The target is a methylated-DNA--[protein]-cysteine S-methyltransferase from Megamimivirinae.

Target sequence: MDINIINTKLGKIKILSKNGFIYKAYFVEAGEKNKINDYSIADDVKDYFDGVSTKLLSNLKLKGTGFQKKVWKSIQKIPYGETKTYSEIAVEIGFPNSCRAVANACGQNKIALFVPCHRVVGKNNIGGYKWTTQRKKWLLEFEKNNSKLEILYLQNTPT

Starting minibinder sequence: QDELEELIEQLKKELAEFAAAVKKSPNVTPEEAEQLIELQRRKMKRYIRRRMRRMRRRRRRRRNQ

Predicted starting complex, target first:
Amino acid sequence: MDINIINTKLGKIKILSKNGFIYKAYFVEAGEKNKINDYSIADDVKDYFDGVSTKLLSNLKLKGTGFQKKVWKSIQKIPYGETKTYSEIAVEIGFPNSCRAVANACGQNKIALFVPCHRVVGKNNIGGYKWTTQRKKWLLEFEKNNSKLEILYLQNTPT
Amino acid sequence: QDELEELIEQLKKELAEFAAAVKKSPNVTPEEAEQLIELQRRKMKRYIRRRMRRMRRRRRRRRNQ
């Protein structure tokens, strides 16, 4: 089992992996010491928070019920800087009346950032987030602003 | 080591050229120009970091042969 503990602008994230597959990622107390066992995972996280990458490329191992996996896999398809509602996810996975169950599955996400449940919102509200609404707000604003900046970058990059 | 220093100097020159270009661009505000320059700097830092890891792997393999 490999452990990475990486500083981010949202605090330290602890990432548990085995055989190159991430199965847990979560925010921890500031007292935990930094640790890098897998530089590929550490680079994913650093590049995401530096705004130089809009994708997290590490392989995941999703552990949960069949319904939970359907929700989490649907969430992984939400593009960077975009959102979907809980209802939209429910429709996409073939269970249009399961909005509350979808929200529950989001709350049971074990892999912060890599399963981007921060991108799932209510129709008229931001919704909850397993790792605080303050972090959810930050992530949504960060991705929105960086998406705009990447467009400007491409428009102003010589050749 | 000399290769890394040459790369860093080349990237500093490219960053200065990029900064000059975006500051003159009619498509960006001064605030957006500063953000683009910082983004370019971060992209270059990522490139240097990855290149350094590749150089260290090549030297380790040569010593083991």

All structures and binding outcomes here are computed, and none has been measured.

## Step 1

Is F18Q+E32Q+R53H predicted to bind more strongly than the starting design? Phe18, in the binder's first helix, rests on target Tyr153. In its second helix, Glu32 meets target Leu152, and Arg53 lies against target Tyr39 and forms a salt bridge with Asp43.

No, it is predicted to bind more weakly. Gln18 only grazes target Thr157, Gln32 keeps Leu152, and His53 trades the salt bridge for a hydrogen bond. Binder Gln40 also loses its hydrogen bond to Tyr153, so looser contact around that ring may be the cost.

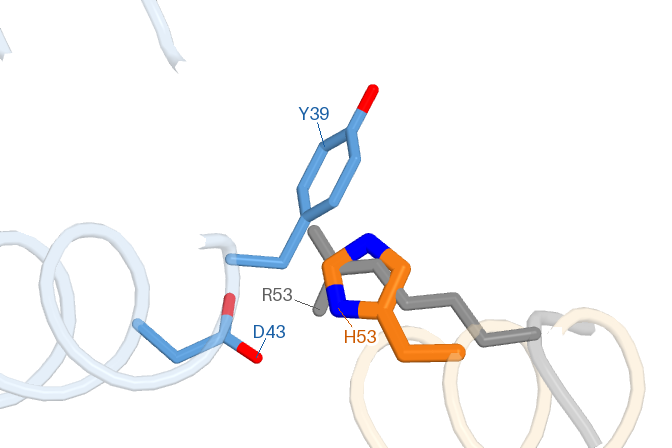
R53H beside target Tyr39 and Asp43, with the old side chain gray, the new one orange and target residues blue. In every panel, a dashed line is a polar contact in that particular model; the description keeps to bonds found in a majority of the models.

## Step 2

Does E32Y+L36I+R46F hurt predicted binding? Along the binder's second helix, Glu32 touches target Leu152, Leu36 nestles among Leu149, Leu152 and Tyr153, and Arg46 lies over Asp47 and Val52.

Yes, badly. The variant has no reliable placement on the target. The new rings may fit poorly, and phenylalanine offers Asp47 no polar partner, but the substitutions cannot be judged separately.

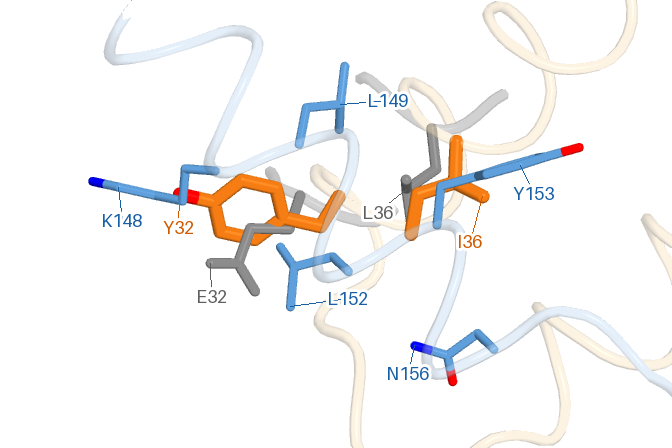
L36I and E32Y with target Leu149, Leu152 and Tyr153.

## Step 3

Is V28S+L36V+Q40I predicted to be better, worse or tied? Val28, in the binder's loop, touches target Leu152. Binder Leu36 covers Leu149, Leu152 and Tyr153, and Gln40 hydrogen-bonds to Tyr153.

Worse. Ser28 makes no lasting contact, Val36 falls short of Leu149, and Ile40 touches Tyr153 without the hydrogen bond. Binder Leu39 also leaves Tyr153, suggesting thinner coverage of this nonpolar patch overall.

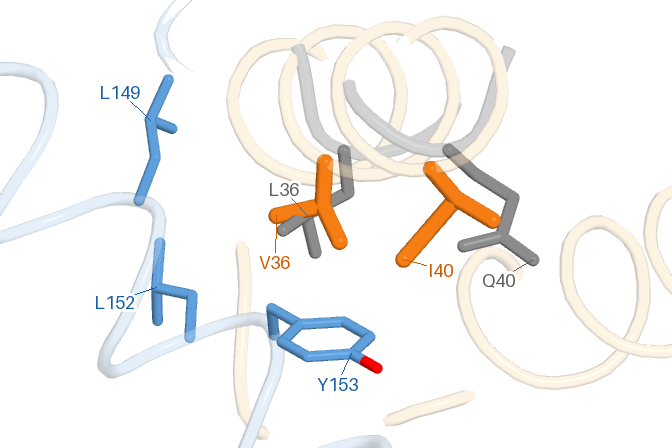
L36V and Q40I with target Leu149, Leu152 and Tyr153.

## Step 4

Is E32K+K43R+R50Y predicted to bind worse than the running best? Binder Glu32 meets target Leu152. Further along the helix, Lys43 lies against target Val52 and Tyr153 and pairs with Glu150, while Arg50 pairs with Asp47.

Yes, far worse, and its position on the target is uncertain. Tyrosine cannot replace the salt bridge to Asp47, and arginine's broad tip may not fit where lysine does.

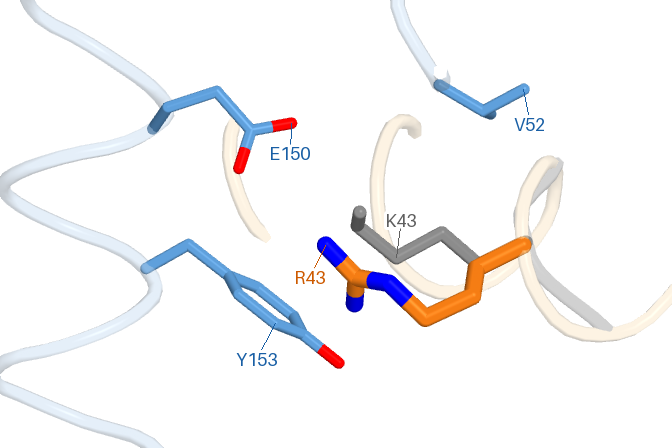
K43R laid onto the earlier design's pose, with target Val52, Glu150 and Tyr153.

## Step 5

Does F18H+E32S+L36Q retain less predicted affinity than the running best? Binder Phe18, Glu32 and Leu36 together cover target Leu149, Leu152 and Tyr153.

Yes, much less. No dependable complex emerges. Polar glutamine in the middle of this greasy patch is a plausible cause, though the flanking substitutions could contribute.

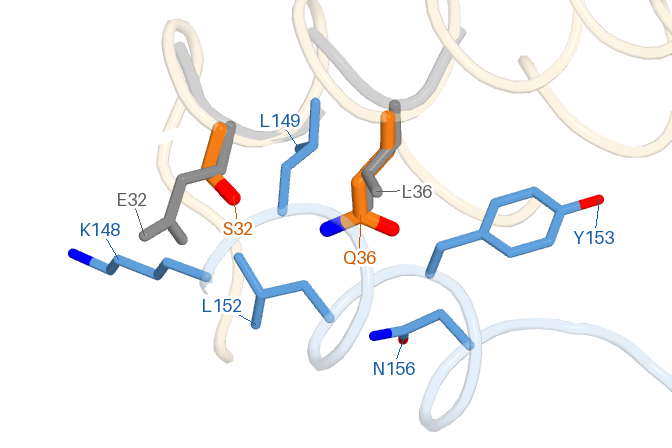
L36Q and E32S laid onto the earlier design's pose, with target Leu149, Leu152 and Tyr153.

## Step 6

Is Q35R+R42V predicted to bind more strongly? In the binder's second helix, Gln35 rests on target Leu149. Arg42 lies against target Asp50 and hydrogen-bonds to its backbone, despite the like charge of nearby Lys9.

No, it is expected to bind far more weakly, without a clear docking position. Valine's side chain cannot donate that hydrogen bond, which may matter more than relieving repulsion from Lys9.

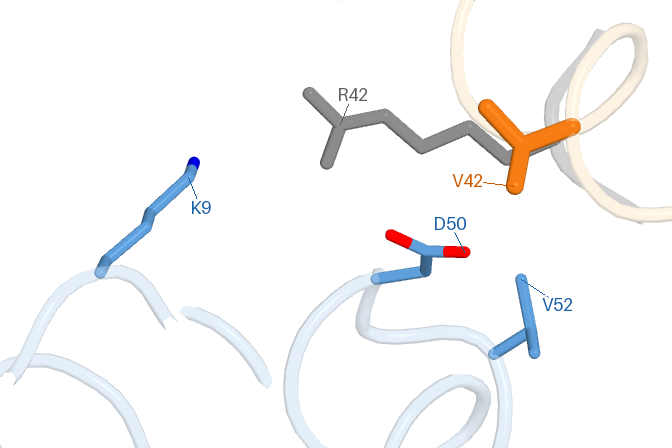
R42V with target Lys9, Asp50 and Val52.

## Step 7

Does L36F+L39K+R53K hurt predicted binding? Binder Leu36 and Leu39, a helical turn apart, share target Leu149 and Tyr153, while Arg53 meets Tyr39 and Asp43.

Yes, severely, leaving the pose unresolved. Lys39 would push a charge into a nonpolar contact, and Phe36 may crowd it. Lys53 at least preserves the charge facing target Asp43.

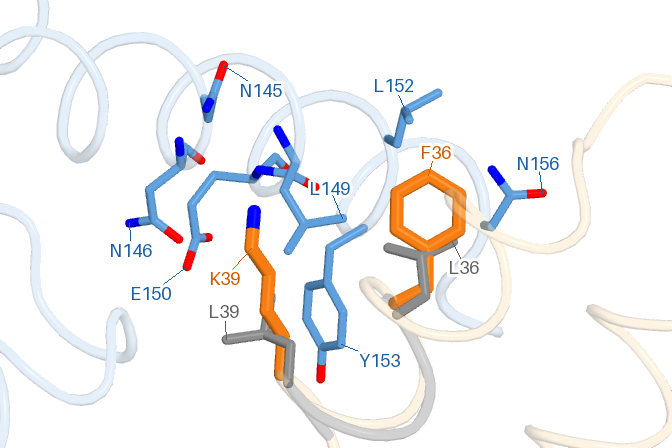
L39K and L36F laid onto the earlier design's pose, with target Leu149, Leu152 and Tyr153.

## Step 8

Does Q35M+R42Y+R46Y come out better, worse or tied in prediction? Binder Gln35 touches target Leu149, Arg42 grips Asp50, and Arg46 lies across Asp47 and Val52.

Far worse, with no trustworthy pose. Replacing flexible, positive side chains with bulky rings probably suits this acidic stretch of the target poorly.

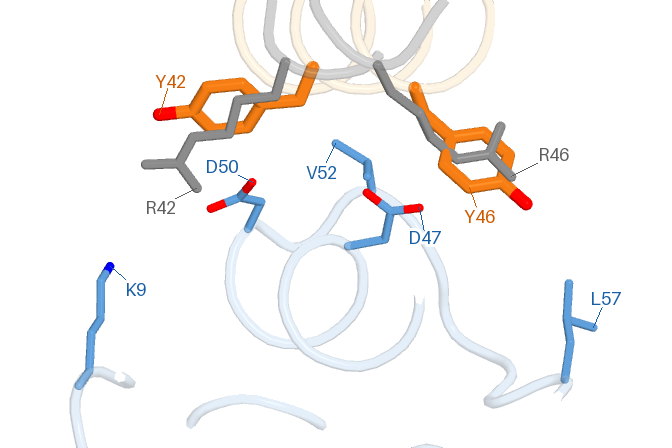
R46Y and R42Y with target Asp47, Asp50 and Val52.

## Step 9

Is E32Q+Q40G predicted to bind worse than the running best? Binder Glu32 sits against target Leu152, and Gln40 both touches and hydrogen-bonds to Tyr153.

No, it is predicted to be better, and both substitutions are carried forward. Gln32 keeps Leu152, while Gly40 only brushes Tyr153. The contacts do not explain the gain, although losing a charge beside leucine or giving the tyrosine room might help. Gln40's hydrogen bond appears dispensable.

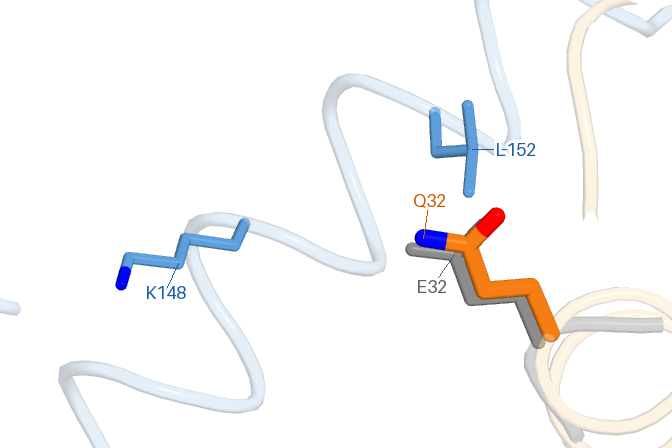
E32Q with target Lys148 and Leu152.

## Step 10

Does Q35A+L36V+R46S retain less predicted affinity than the running best? Binder Gln35 touches target Leu149, and Leu36 covers Leu149, Leu152 and Tyr153. Arg46 lies on Val52 and now forms a salt bridge with Asp47.

No, it is computed to hold more, and all three substitutions are kept. Ala35 retains Leu149, Val36 retains Leu152 and Tyr153, and Ser46 hydrogen-bonds to Asp47 while touching Val52.

Elsewhere, binder Val22 reaches target Asn156, Leu39 reaches Gly51, and Lys43 bonds to the backbone of Val52. Smaller side chains may let the helix settle closer. L36V was also in the weaker variant of step 3, so the credit belongs to the combination.

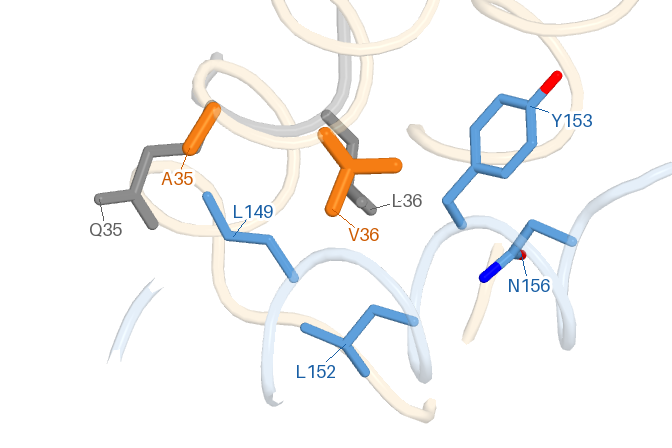
L36V and Q35A with target Leu149, Leu152 and Tyr153.

## Step 11

Is E6A+S25N+R53H predicted to bind more strongly? Glu6, in the binder's first helix, has no stable target contact. Ser25 in the loop hydrogen-bonds to target Asn156, and Arg53 meets Tyr39 and Asp43.

No, it appears comparable, so the running best stands. Ala6 stays clear of the target, Asn25 preserves the hydrogen bond, and His53 touches Tyr39 and hydrogen-bonds to Asp43. Similar polar partners seem sufficient at both sites.

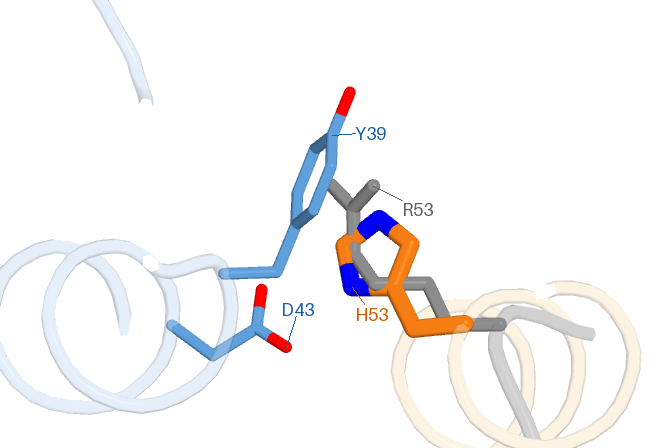
R53H with target Tyr39 and Asp43.

## Step 12

Does S25N+I37V+R53H hurt predicted binding? Binder Ser25 bonds to target Asn156 and Arg53 pairs with Asp43, while Ile37, in the second helix, makes no lasting contact.

No, modelled binding is essentially unchanged, and nothing is carried forward. Val37 stays out of the interface, and Asn25 and His53 repeat their hydrogen bonds. This again suggests that position 53 can do without a salt bridge.

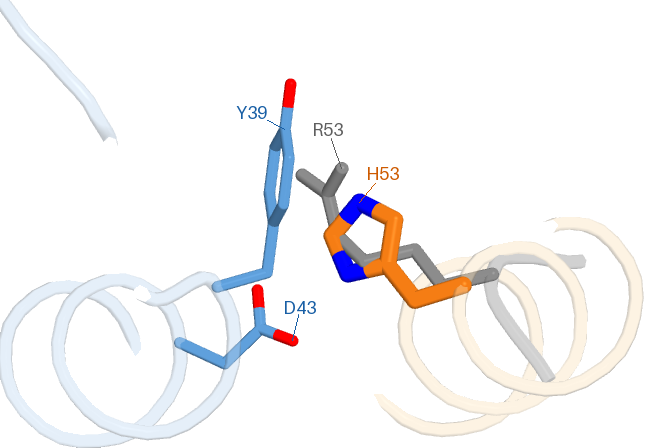
R53H next to target Tyr39 and Asp43.

## Step 13

Is the prediction for V36L+R42F+R50Q better, worse or a tie? Binder Val36 touches target Leu152 and Tyr153, Arg42 bonds to Asp50's backbone, and Arg50 forms salt bridges with Asp44 and Asp47 and bonds to Asp43's backbone.

Worse. Leu36 regains Leu149, but Phe42 touches Asp50 without a hydrogen bond, and Gln50 scarcely reaches Asp47. The lost polar interactions probably outweigh the restored nonpolar contact.

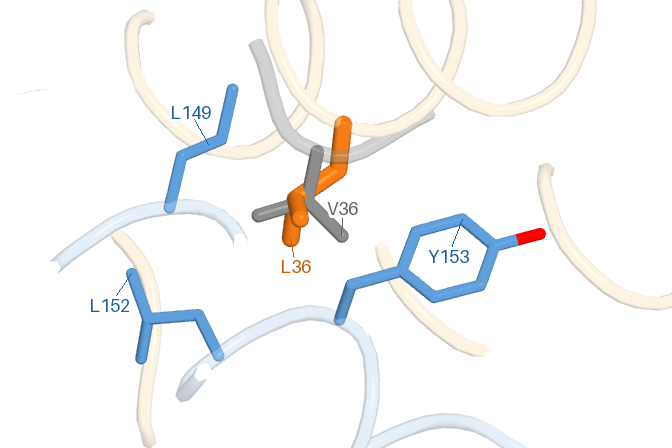
V36L with target Leu149, Leu152 and Tyr153.

## Step 14

Is S25P+R50E predicted to bind worse than the running best? Binder Ser25 hydrogen-bonds to target Asn156, and Arg50 sits among Asp43, Asp44 and Asp47.

Yes, it is worse. Pro25 loses contact, although binder Asn27 picks up a hydrogen bond to Asn156. Glu50 brings a negative charge close to Asp43, and replacing attraction with repulsion is the likelier cause.

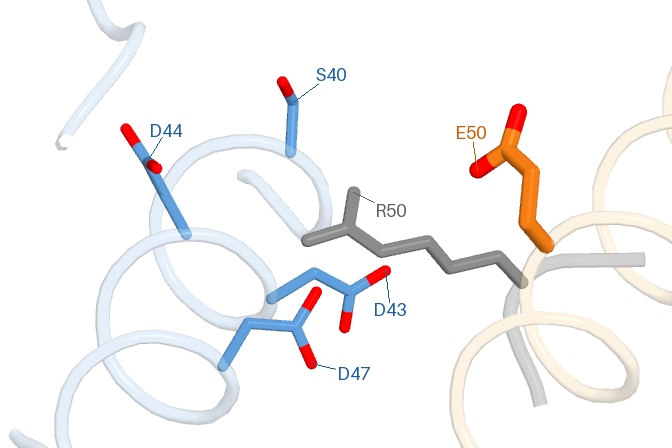
R50E with target Asp43, Asp44 and Asp47.

## Step 15

Does F18Q+A35L+R53H retain less predicted affinity than the running best? Binder Phe18 now spans target Tyr153, Asn156 and Thr157, Ala35 touches Leu149, and Arg53 meets Tyr39 and Asp43.

No, it is expected to retain about the same, and the running best stays. Gln18 touches only Thr157, Leu35 keeps Leu149, and His53 bonds to Asp43. F18Q+R53H also appeared in the weaker variant of step 1, so either the revised binder tolerates the pair better or Leu35 compensates.

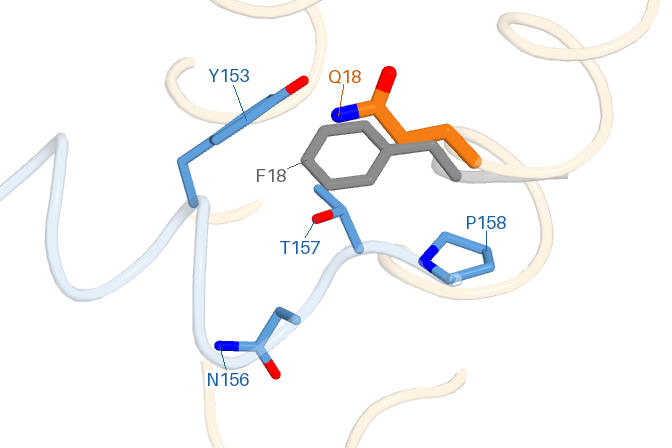
F18Q with target Tyr153, Asn156 and Thr157.

## Step 16

Is V28R+V36Y predicted to bind more strongly? Binder Val28 in the loop and Val36 in the second helix both touch target Leu152, and Val36 also meets Tyr153.

No, it is predicted to bind far more weakly. Arg28 shifts to target Asn156, and Tyr36 gains Leu149 but loses Tyr153. Binder Phe18, Val22 and Ser25 all let go of Asn156, suggesting that the added bulk displaces this end of the binder.

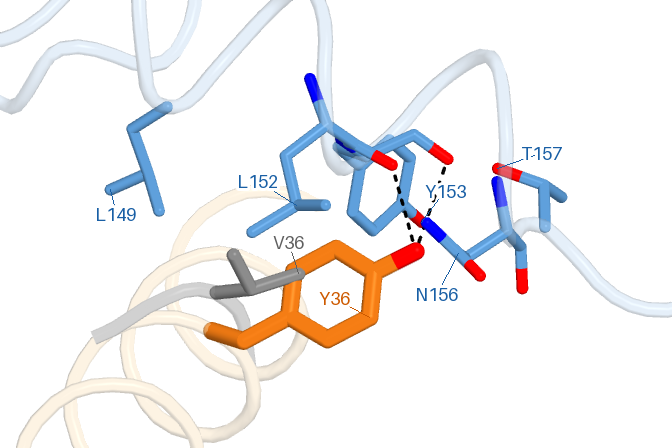
V36Y with target Leu149, Leu152, Tyr153 and Asn156.

## Step 17

Does L39V+K43L+R49F hurt predicted binding? Binder Leu39 touches target Gly51, Leu149 and Tyr153. Lys43 pairs with Glu150 and bonds to Val52's backbone, and Arg49 pairs with Asp43 and Asp47.

Yes, greatly, and the binder can no longer be placed reliably. Leucine and phenylalanine cannot supply those salt bridges, and valine may be too short to fill Leu39's space.

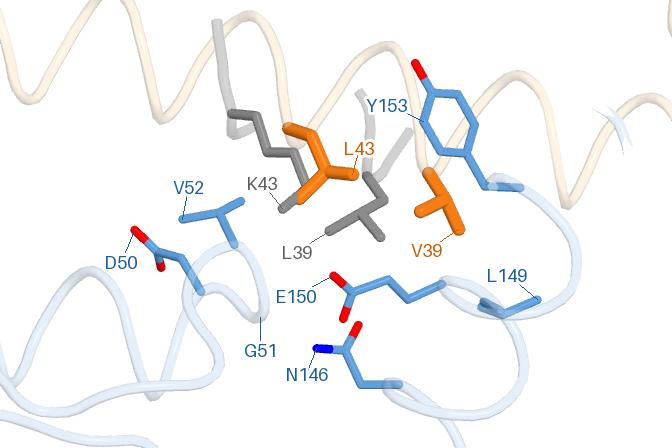
L39V and K43L with target Val52, Leu149, Glu150 and Tyr153.

## Step 18

Is Q32H+A35K predicted to be better, worse or tied? Binder Gln32 rests against target Leu152, and Ala35 against Leu149.

A tie, so neither substitution is kept. His32 and Lys35 hold the same contacts, though binder Val28 slips off Leu152. These positions probably lie at the rim, where polar tips can reach water.

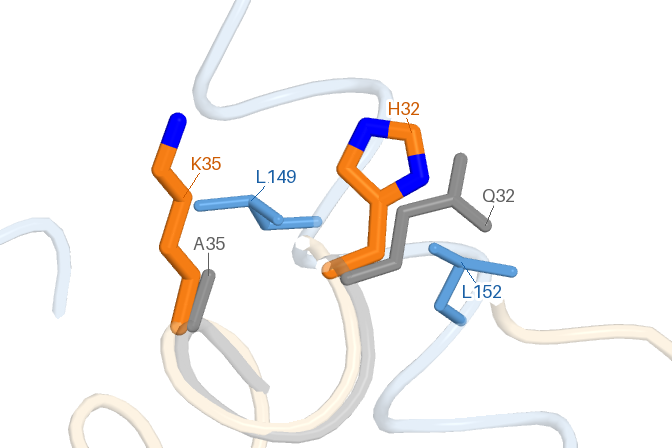
Q32H and A35K with target Leu149 and Leu152.

## What does this target want from a binder?

The best design comes from step 10 and carries E32Q+Q35A+L36V+Q40G+R46S. It is predicted to bind far better than the start, with a confidently modelled interface.

Final sequence: QDELEELIEQLKKELAEFAAAVKKSPNVTPEQAEAVIELGRRKMKSYIRRRMRRMRRRRRRRRNQ

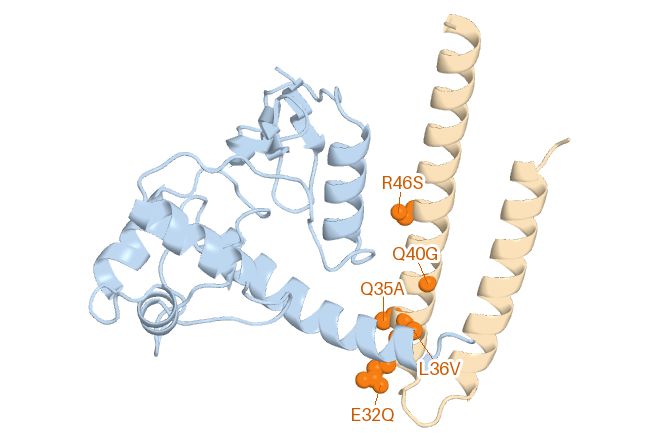
The final complex, with the target pale blue, the binder pale orange and side chains that differ from the start as orange spheres.

The predictions favor a helix spanning a nonpolar patch and an acidic one, though every step combined substitutions, so individual preferences are inferred. Target Leu149, Leu152 and Tyr153 suit modest aliphatic side chains: binder Val28, Val36 and Leu39. Binder Lys43 links the patches by pairing with Glu150, Arg42 bonds to Asp50's backbone, and Arg49 and Arg50 supply positive charge to the cluster of Asp43, Asp44 and Asp47.

Small residues at binder positions 35, 40 and 46 are favored in combination with Gln32 and Val36. The edges are more forgiving, accepting histidine at 32 or 53, leucine or lysine at 35, and asparagine at 25 to bond with target Asn156.

The predictions argue against rings at binder positions 36, 42 and 46, polar or charged side chains at 36 and 39, replacing Lys43, and removing or reversing the charge at 50.